# Side-chain recognition between a nanobody and a MazG-like protein

The target was a MazG-like nucleotide pyrophosphohydrolase family protein from Bacillaceae.

Target sequence: MSDKNIVTETQESFYIYIERVARGAMNIAEKIREEQVGEAMNMIADFSEGVMWISQVIELMKNQNYKIDIDPTKLNEFLSEINEGLEREDYVIVADLFEYEIHPFFKQSQGERFIFEG

Starting nanobody, numbered sequentially along the chain: EVQLVESGGGVVQPGGSLRLSCAASGFLFHLYPTYWYRQAAGIERELIAAIRTNGRTHYVDSVKGRFTISRDNSENTMYLQMNSLRAEDTGLYYCARSIGWFGPYRKEDVDIWGQGTLVTVSS

Modelled complex:
């Protein structure tokens, strides 16, 4: 048993989580369109924590000389756009953002893998 | 490998206290939310407490105010302090890890289970 497998374990967890976030983005959009805004707000808070986790793992793997073709600045842009829509109570635009921008971003990201470059 | 190992179970009288530990190995503990589940005889495993990576906690109503979940990332260990124990708290206690979270705590998101530690509250 070796701690050298911790990097691989973290990477495998990351891949599973990306798939869950992609599914979650569509679920959020559906909840908003069904006018279940309170439940959707809770799910959006969880999404925001998930984005931070994703960014943290990308950074940790970079420190281990692994790179993945997923742009963390795009994630921060999504969070900003969500907040702007919520502040204006424009739930249609927030649902559209999750369905037409966030969901495809994560669906495409499901195919990305960490590549060792050291 | 990736492991969760519970300890601290035992026999205790009603009203007593017990502290459970869950030692984690083989993964970066601080990146994963962790949970305590309980299984009484003839009943499916049920969530009793959760702790997120940011320290937020959740408890089911039947243990709220009596149980405290905590974790020490430097020791890779999660704890459950159980006070004011009742006969209905008897069961096998499992620690669990999930990969992130989305929405309500879901058992299907658990990917690692411990083997369990037995708590018996007997009058």
């Amino acid at each position: 048993m070796s701690d050298k497998n911790i990097v691989t374990e973290t990477q495998e967890s990351f891949y599973i989580y990306i798939e869950r976030v992609a599914r979650g983005a569509m679920n959020i959009a559906e909840k908003i369109r069904e006018e279940q805004v309170g439940e959707a707000m809770n799910m959006i808070a969880d999404f925001s924590e998930g984005v931070m986790w994703i960014s943290q793992v990308i950074e940790l793997m970079k420190n281990q000389n692994y790179k993945i073709d997923i742009d963390p600045t795009k994630l921060n842009e999504f969070l900003s756009e969500i907040n702007e829509g919520l502040e204006r109570e424009d739930y249609v635009i927030v649902a559209d953002l999750f369905e037409y921008e966030i969901h495809p971003f994560f669906k495409q990201s499901q195919g990305e893998r960490f590549i060792f470059e050291g | 490998e990736v492991q969760l190992v519970e300890s601290g179970g035992g026999v205790v009288q009603p009203g007593g206290s017990l502290r459970l530990s869950c030692a984690a190995s083989g993964f970066l503990f601080h990146l994963y939310p962790t949970y305590w589940y309980r299984q009484a005889a003839g009943i499916e495993r049920e969530l009793i407490a959760a702790i997120r990576t940011n320290g937020r906690t959740h408890y089911v109503d039947s243990v709220k105010g009596r149980f405290t979940i905590s974790r020490d990332n430097s020791e890779n260990t999660m704890y459950l302090q159980m006070n004011s124990l009742r006969a209905e708290d008897t069961g096998l206690y499992y620690c669990a890890r999930s990969i992130g979270w989305f929405g309500p705590y879901r058992k299907e998101d658990v990917d690692i289970w411990g083997q369990g530690t037995l708590v018996t509250v007997s009058s």

All structures and changes in binding described here were computed predictions, not experimental observations.

## 1. Phe102Tyr

Phe102Tyr in the binder produced predicted binding equivalent to that of the starting design. In CDR3, the phenylalanine had rested against target Arg20, Val21, Gly24, Ile28 and Phe47, whereas tyrosine lay against target Asp46. Its hydroxyl may have steered the ring away from the largely nonpolar patch, although the contacts did not explain why this cost nothing. The starting design remained the running best.

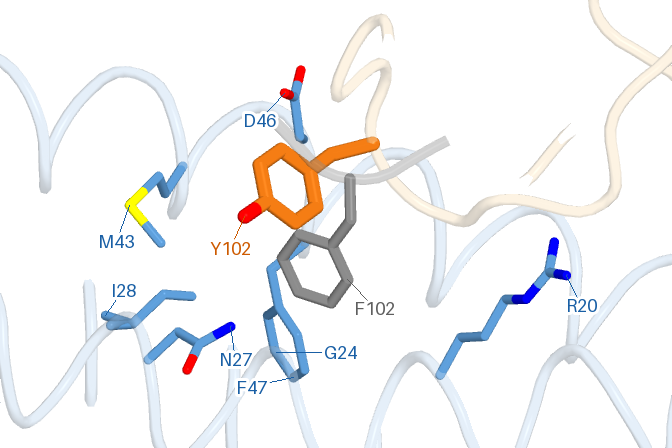
Phe102Tyr is shown with the old side chain in gray, the new one in orange and target residues, including Arg20, Ile28, Asp46 and Phe47, in blue. Each close-up shows one of several predicted models, with close polar atoms joined by dashes; the text follows the consensus of the predictions, so the two can differ.

## 2. Asp109Asn

The Asp109Asn candidate looked, in prediction, neither better nor worse than the running best. The CDR3 aspartate had met target Arg20 through packing, a salt bridge and a backbone hydrogen bond. The neutral amide only grazed that arginine, and binder Asn54 lost its hydrogen bond to target Glu49. These interactions apparently contributed little on balance, and the substitution was not kept.

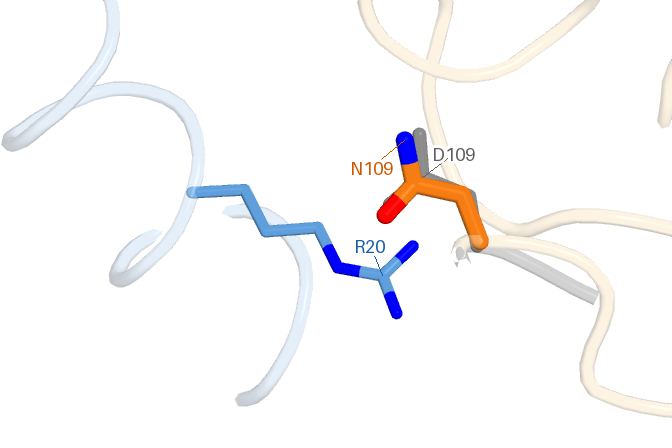
Asp109Asn is shown beside target Arg20.

## 3. Phe27Tyr

For Phe27Tyr, the computed result was that binding held steady. This CDR1 ring went from brushing target Glu9 to packing against it, while binder Tyr32 gained contact with target Trp53. The added contact brought no evident advantage, and Phe27 was retained.

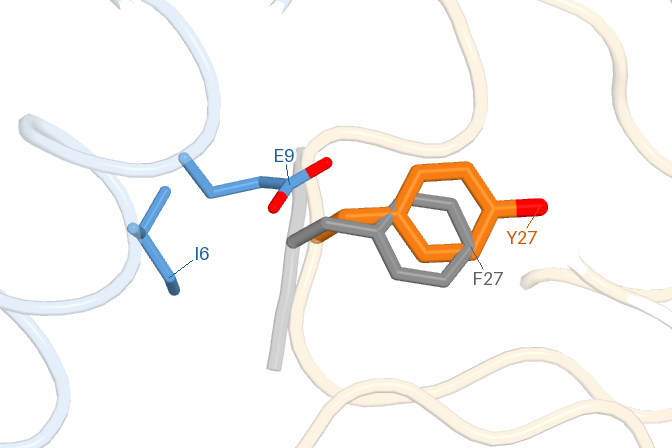
Phe27Tyr is shown near target Ile6 and Glu9.

## 4. Asp109Thr

Given Asp109Thr, binding was expected to be unaltered. Like asparagine, the short, uncharged threonine gave up the salt bridge and backbone hydrogen bond to target Arg20 and scarcely reached it. Both candidates suggested that this charge pair was dispensable, perhaps because its attraction barely repaid the cost of displacing water. The running best was unchanged.

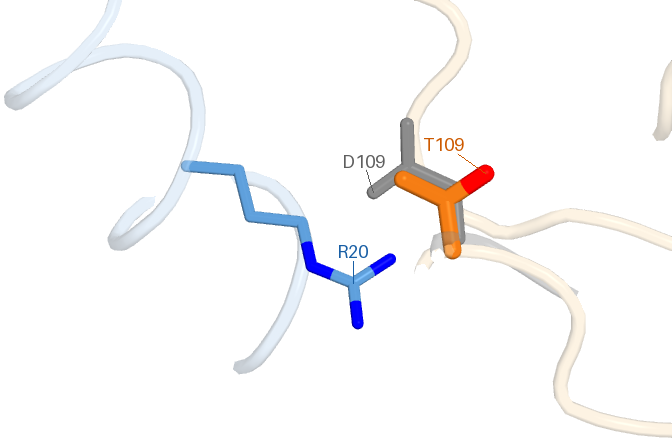
Asp109Thr is shown with target Arg20.

## 5. Leu31Val

The model estimated that Leu31Val diminished binding. The CDR1 leucine had made a backbone hydrogen bond to target Trp53 and leaned on target Gln56 and Leu60. Valine preserved the bond but lost the packing, probably because it is one carbon shorter. The backbone hydrogen bond from binder Gly103 to target Asp46 also disappeared, and Leu31 was kept.

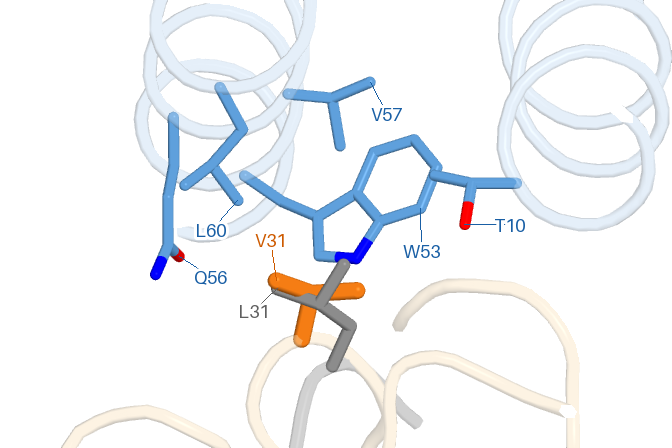
Leu31Val is shown with target residues including Trp53, Gln56, Val57 and Leu60.

## 6. Ile99Leu

Compared with the running best, Ile99Leu gave much the same predicted binding. At this CDR3 position, leucine still touched target Ser13 and Ile16, but lacked isoleucine's packing on target Tyr17 and backbone hydrogen bond to target Arg20.

Elsewhere, binder Tyr32 met target Trp53 and binder Arg97 hydrogen-bonded to target Ser13, while binder Asn54 lost its bond to target Glu49. An aliphatic group of equal size seemed acceptable, with gains possibly offsetting losses. Ile99 stayed.

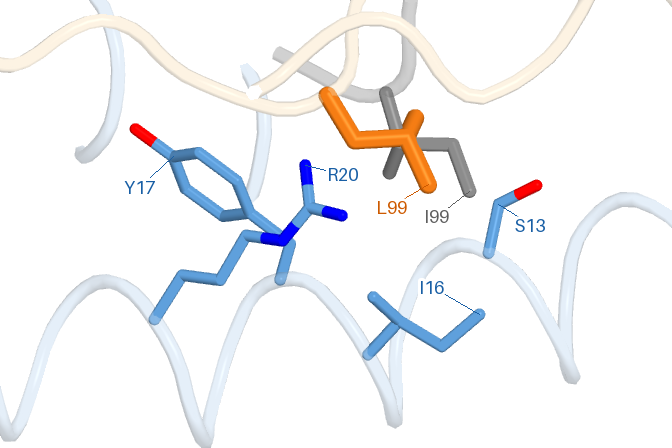
Ile99Leu is shown among target Ser13, Ile16, Tyr17 and Arg20.

## 7. Arg97Asn

As modelled, the Arg97Asn candidate looked like a worse binder than the running best. The CDR3 arginine had formed a salt bridge with target Glu9, whereas the shorter, neutral asparagine found no lasting partner. Binder Asp111 also left the like-charged Glu9 and replaced binder Asp109 in pairing with target Arg20. Since the Asp109 bridge had seemed dispensable, the missing Glu9 bridge was the likelier cause. Arg97 was retained.

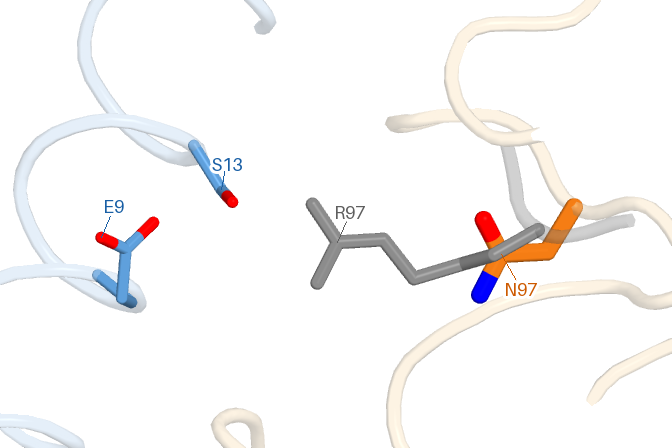
Arg97Asn is shown near target Glu9 and Ser13.

## 8. Arg52Tyr

The prediction for Arg52Tyr was that binding deteriorated. From CDR2, arginine had bridged to the target carboxylates of Asp46 and Glu49, but tyrosine made no persistent contact. This acidic patch appeared to favor a flexible, positively charged partner over a neutral ring, and the substitution was set aside.

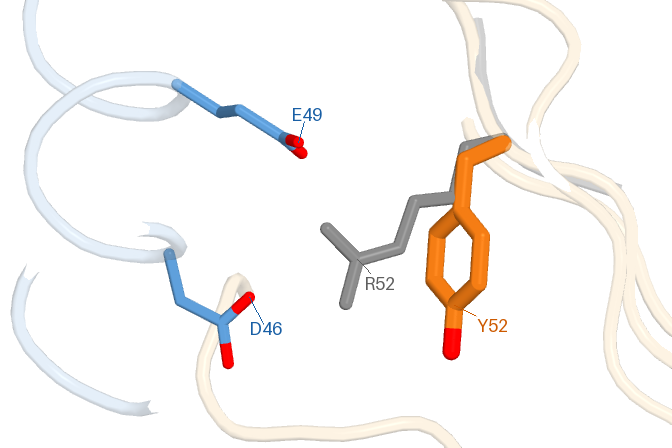
Arg52Tyr is shown with target Asp46 and Glu49.

## 9. Gly100Leu

With Gly100Leu, the model expected improved binding. The CDR3 glycine had only skimmed target Tyr17. Leucine packed against target Tyr17, Glu49 and Trp53 and made a backbone hydrogen bond to target Arg20, plausibly filling vacant space beside the aromatic rings.

Binder Thr53 gained backbone and side-chain hydrogen bonds to target Glu49, while binder Asn54 exchanged its bond to that residue for packing. Contacts from binder Leu31 to target Leu60 and from binder Trp101 to target Asp46 were lost. This candidate became the running best.

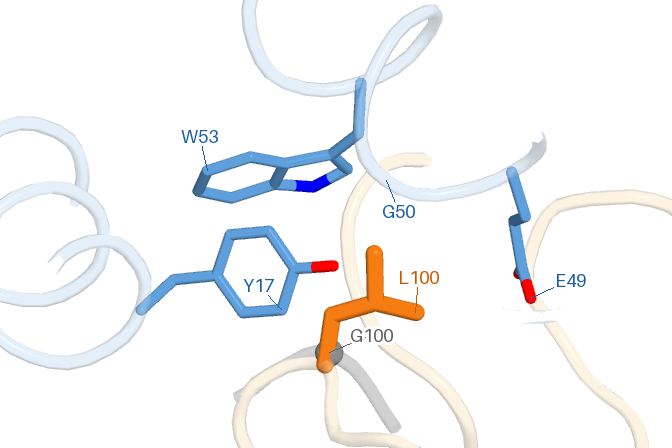
Gly100Leu is shown among target Tyr17, Glu49, Gly50 and Trp53.

## 10. Phe102Gly

Phe102Gly was estimated to diminish binding greatly. In the running best, the ring had covered target Tyr17, Arg20, Val21, Gly24 and Asp46, whereas glycine retained only a glancing contact with Asp46. Binder Thr53, Asn54 and Arg56 also lost interactions with the target's acidic patch, and new packing by binder Leu31 and Trp101 did not compensate. Because tyrosine had been tolerated, the position seemed to need a bulky ring, and glycine may also have loosened the loop. Phe102 stayed.

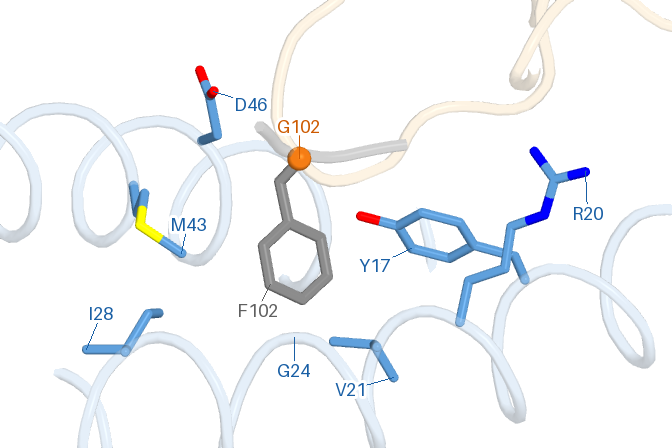
Phe102Gly is shown with target residues including Tyr17, Arg20, Val21, Gly24 and Asp46.

## 11. Trp101Asp

Trp101Asp produced tighter predicted binding than the running best. The large CDR3 indole had made only marginal contact with target Tyr17, Arg20 and Asp46. Aspartate settled against Arg20 and formed a salt bridge with it, while binder Leu31 gained contact with target Val57. A complementary charge apparently served better here than an underused ring, and the substitution was carried forward with Gly100Leu.

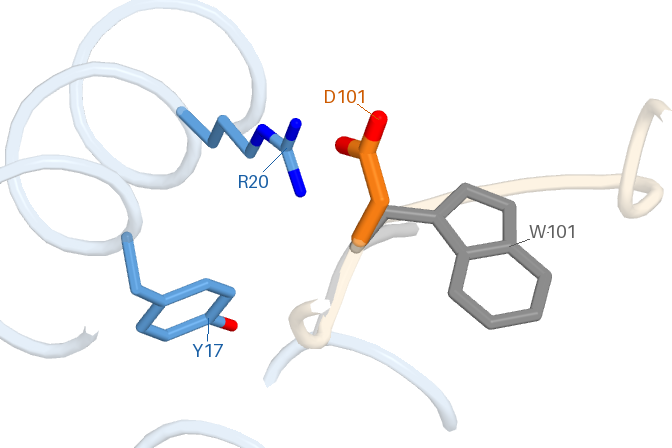
Trp101Asp is shown beside target Tyr17 and Arg20.

## 12. Phe29Ile

The Phe29Ile candidate looked, by computation, like a better binder than the running best. Neither side chain at this CDR1 position had a stable contact with the target. Nearby, binder Leu31 shifted its packing from target Trp53 and Val57 to target Leu60, and binder Arg56 lost a salt bridge to target Asp46. An effect on loop shape was possible, but the contacts left the gain unexplained. Ile29 joined the running best.

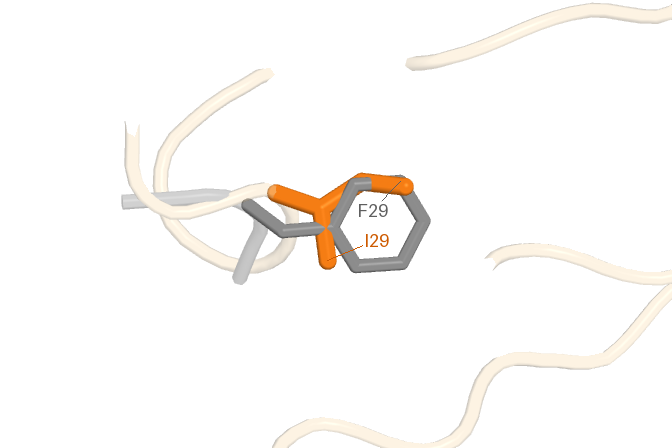
Phe29Ile is shown with no target residue close enough to be drawn.

## 13. Ile99Trp

For Ile99Trp, the modelled outcome was weaker binding. Tryptophan kept isoleucine's packing against target Ser13, Ile16 and Arg20 but lost the backbone hydrogen bond to Arg20. Leucine had lost that bond without penalty in the starting design, so an awkward fit of the much larger indole may have mattered more. The candidate was dropped.

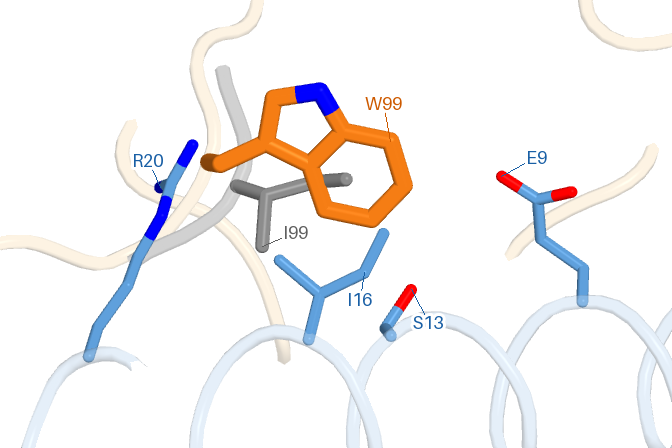
Ile99Trp is shown among target Glu9, Ser13, Ile16 and Arg20.

## 14. Ile99Asp

Given Ile99Asp, binding was expected to be sharply diminished. Aspartate formed a salt bridge with target Arg20 but surrendered the backbone hydrogen bond and the packing on target Ser13, Ile16 and Arg20. Binder Asp101 lost its own bridge to that arginine, and binder Leu100 and Phe102 lost contact with target Glu49 and Met43, respectively. The new charge seemed merely to displace an existing pair at the expense of nonpolar contact, and Ile99 was kept.

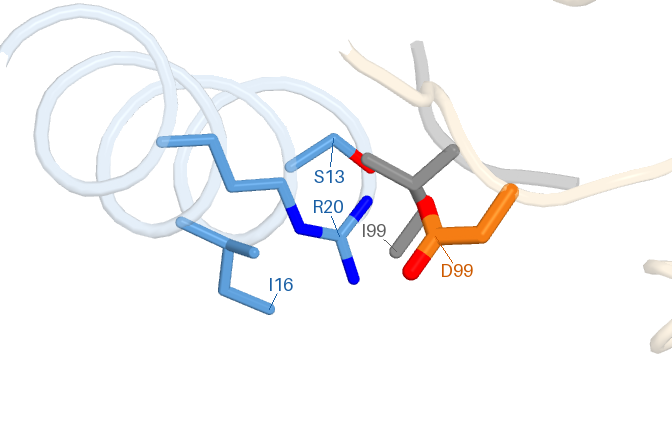
Ile99Asp is shown with target Ser13, Ile16 and Arg20.

## 15. Leu100Ala

The model estimated that Leu100Ala reduced binding. Alanine preserved the contact with target Tyr17 and the backbone hydrogen bond to target Arg20, but no longer reached target Glu49 or Trp53. Glu49 lost its hydrogen bonds with binder Thr53 and its packing with binder Arg52, gaining instead a hydrogen bond with binder Asn54 and a salt bridge with binder Arg56. Like glycine, alanine was probably too small for the site, and Leu100 was retained.

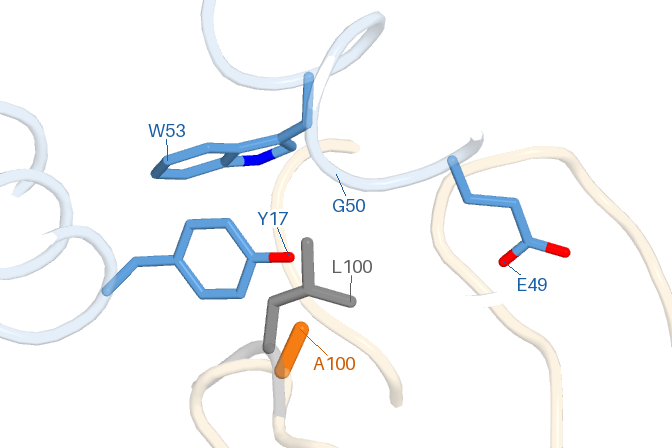
Leu100Ala is shown among target Tyr17, Glu49, Gly50 and Trp53.

## The resulting design and the target's preferences

The best design overall combined Phe29Ile, Gly100Leu and Trp101Asp. It was predicted to bind far better than the starting nanobody, with a confidently modelled interface.

Final sequence: EVQLVESGGGVVQPGGSLRLSCAASGFLIHLYPTYWYRQAAGIERELIAAIRTNGRTHYVDSVKGRFTISRDNSENTMYLQMNSLRAEDTGLYYCARSILDFGPYRKEDVDIWGQGTLVTVSS

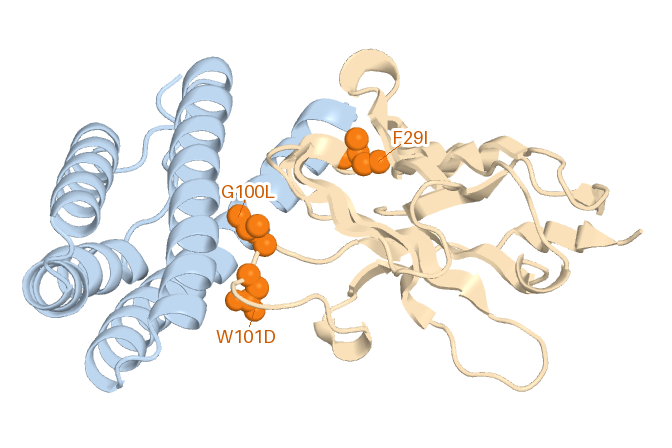
The whole final complex is shown with the target in pale blue, the binder in pale orange and the side chains introduced by Phe29Ile, Gly100Leu and Trp101Asp as orange spheres.

The predictions favored a binder whose CDR3 lay against the target's helices with a medium-sized aliphatic residue at 99, a leucine at 100 reaching target Tyr17 and Trp53, a carboxylate at 101 paired with target Arg20, and an aromatic ring at 102. Around this core, they favored arginine at binder position 52 for target Asp46 and Glu49, arginine at 97 for target Glu9, and leucine at 31 for target Gln56 and Leu60. Isoleucine was preferred at binder position 29, presumably indirectly, while positions 27 and 109 tolerated the substitutions tried.

The changes to avoid, by the same predictions, were shrinking the binder's side chains at 31, 100 or 102, neutralizing Arg52 or Arg97, and placing a bulky ring or, above all, a negative charge at 99.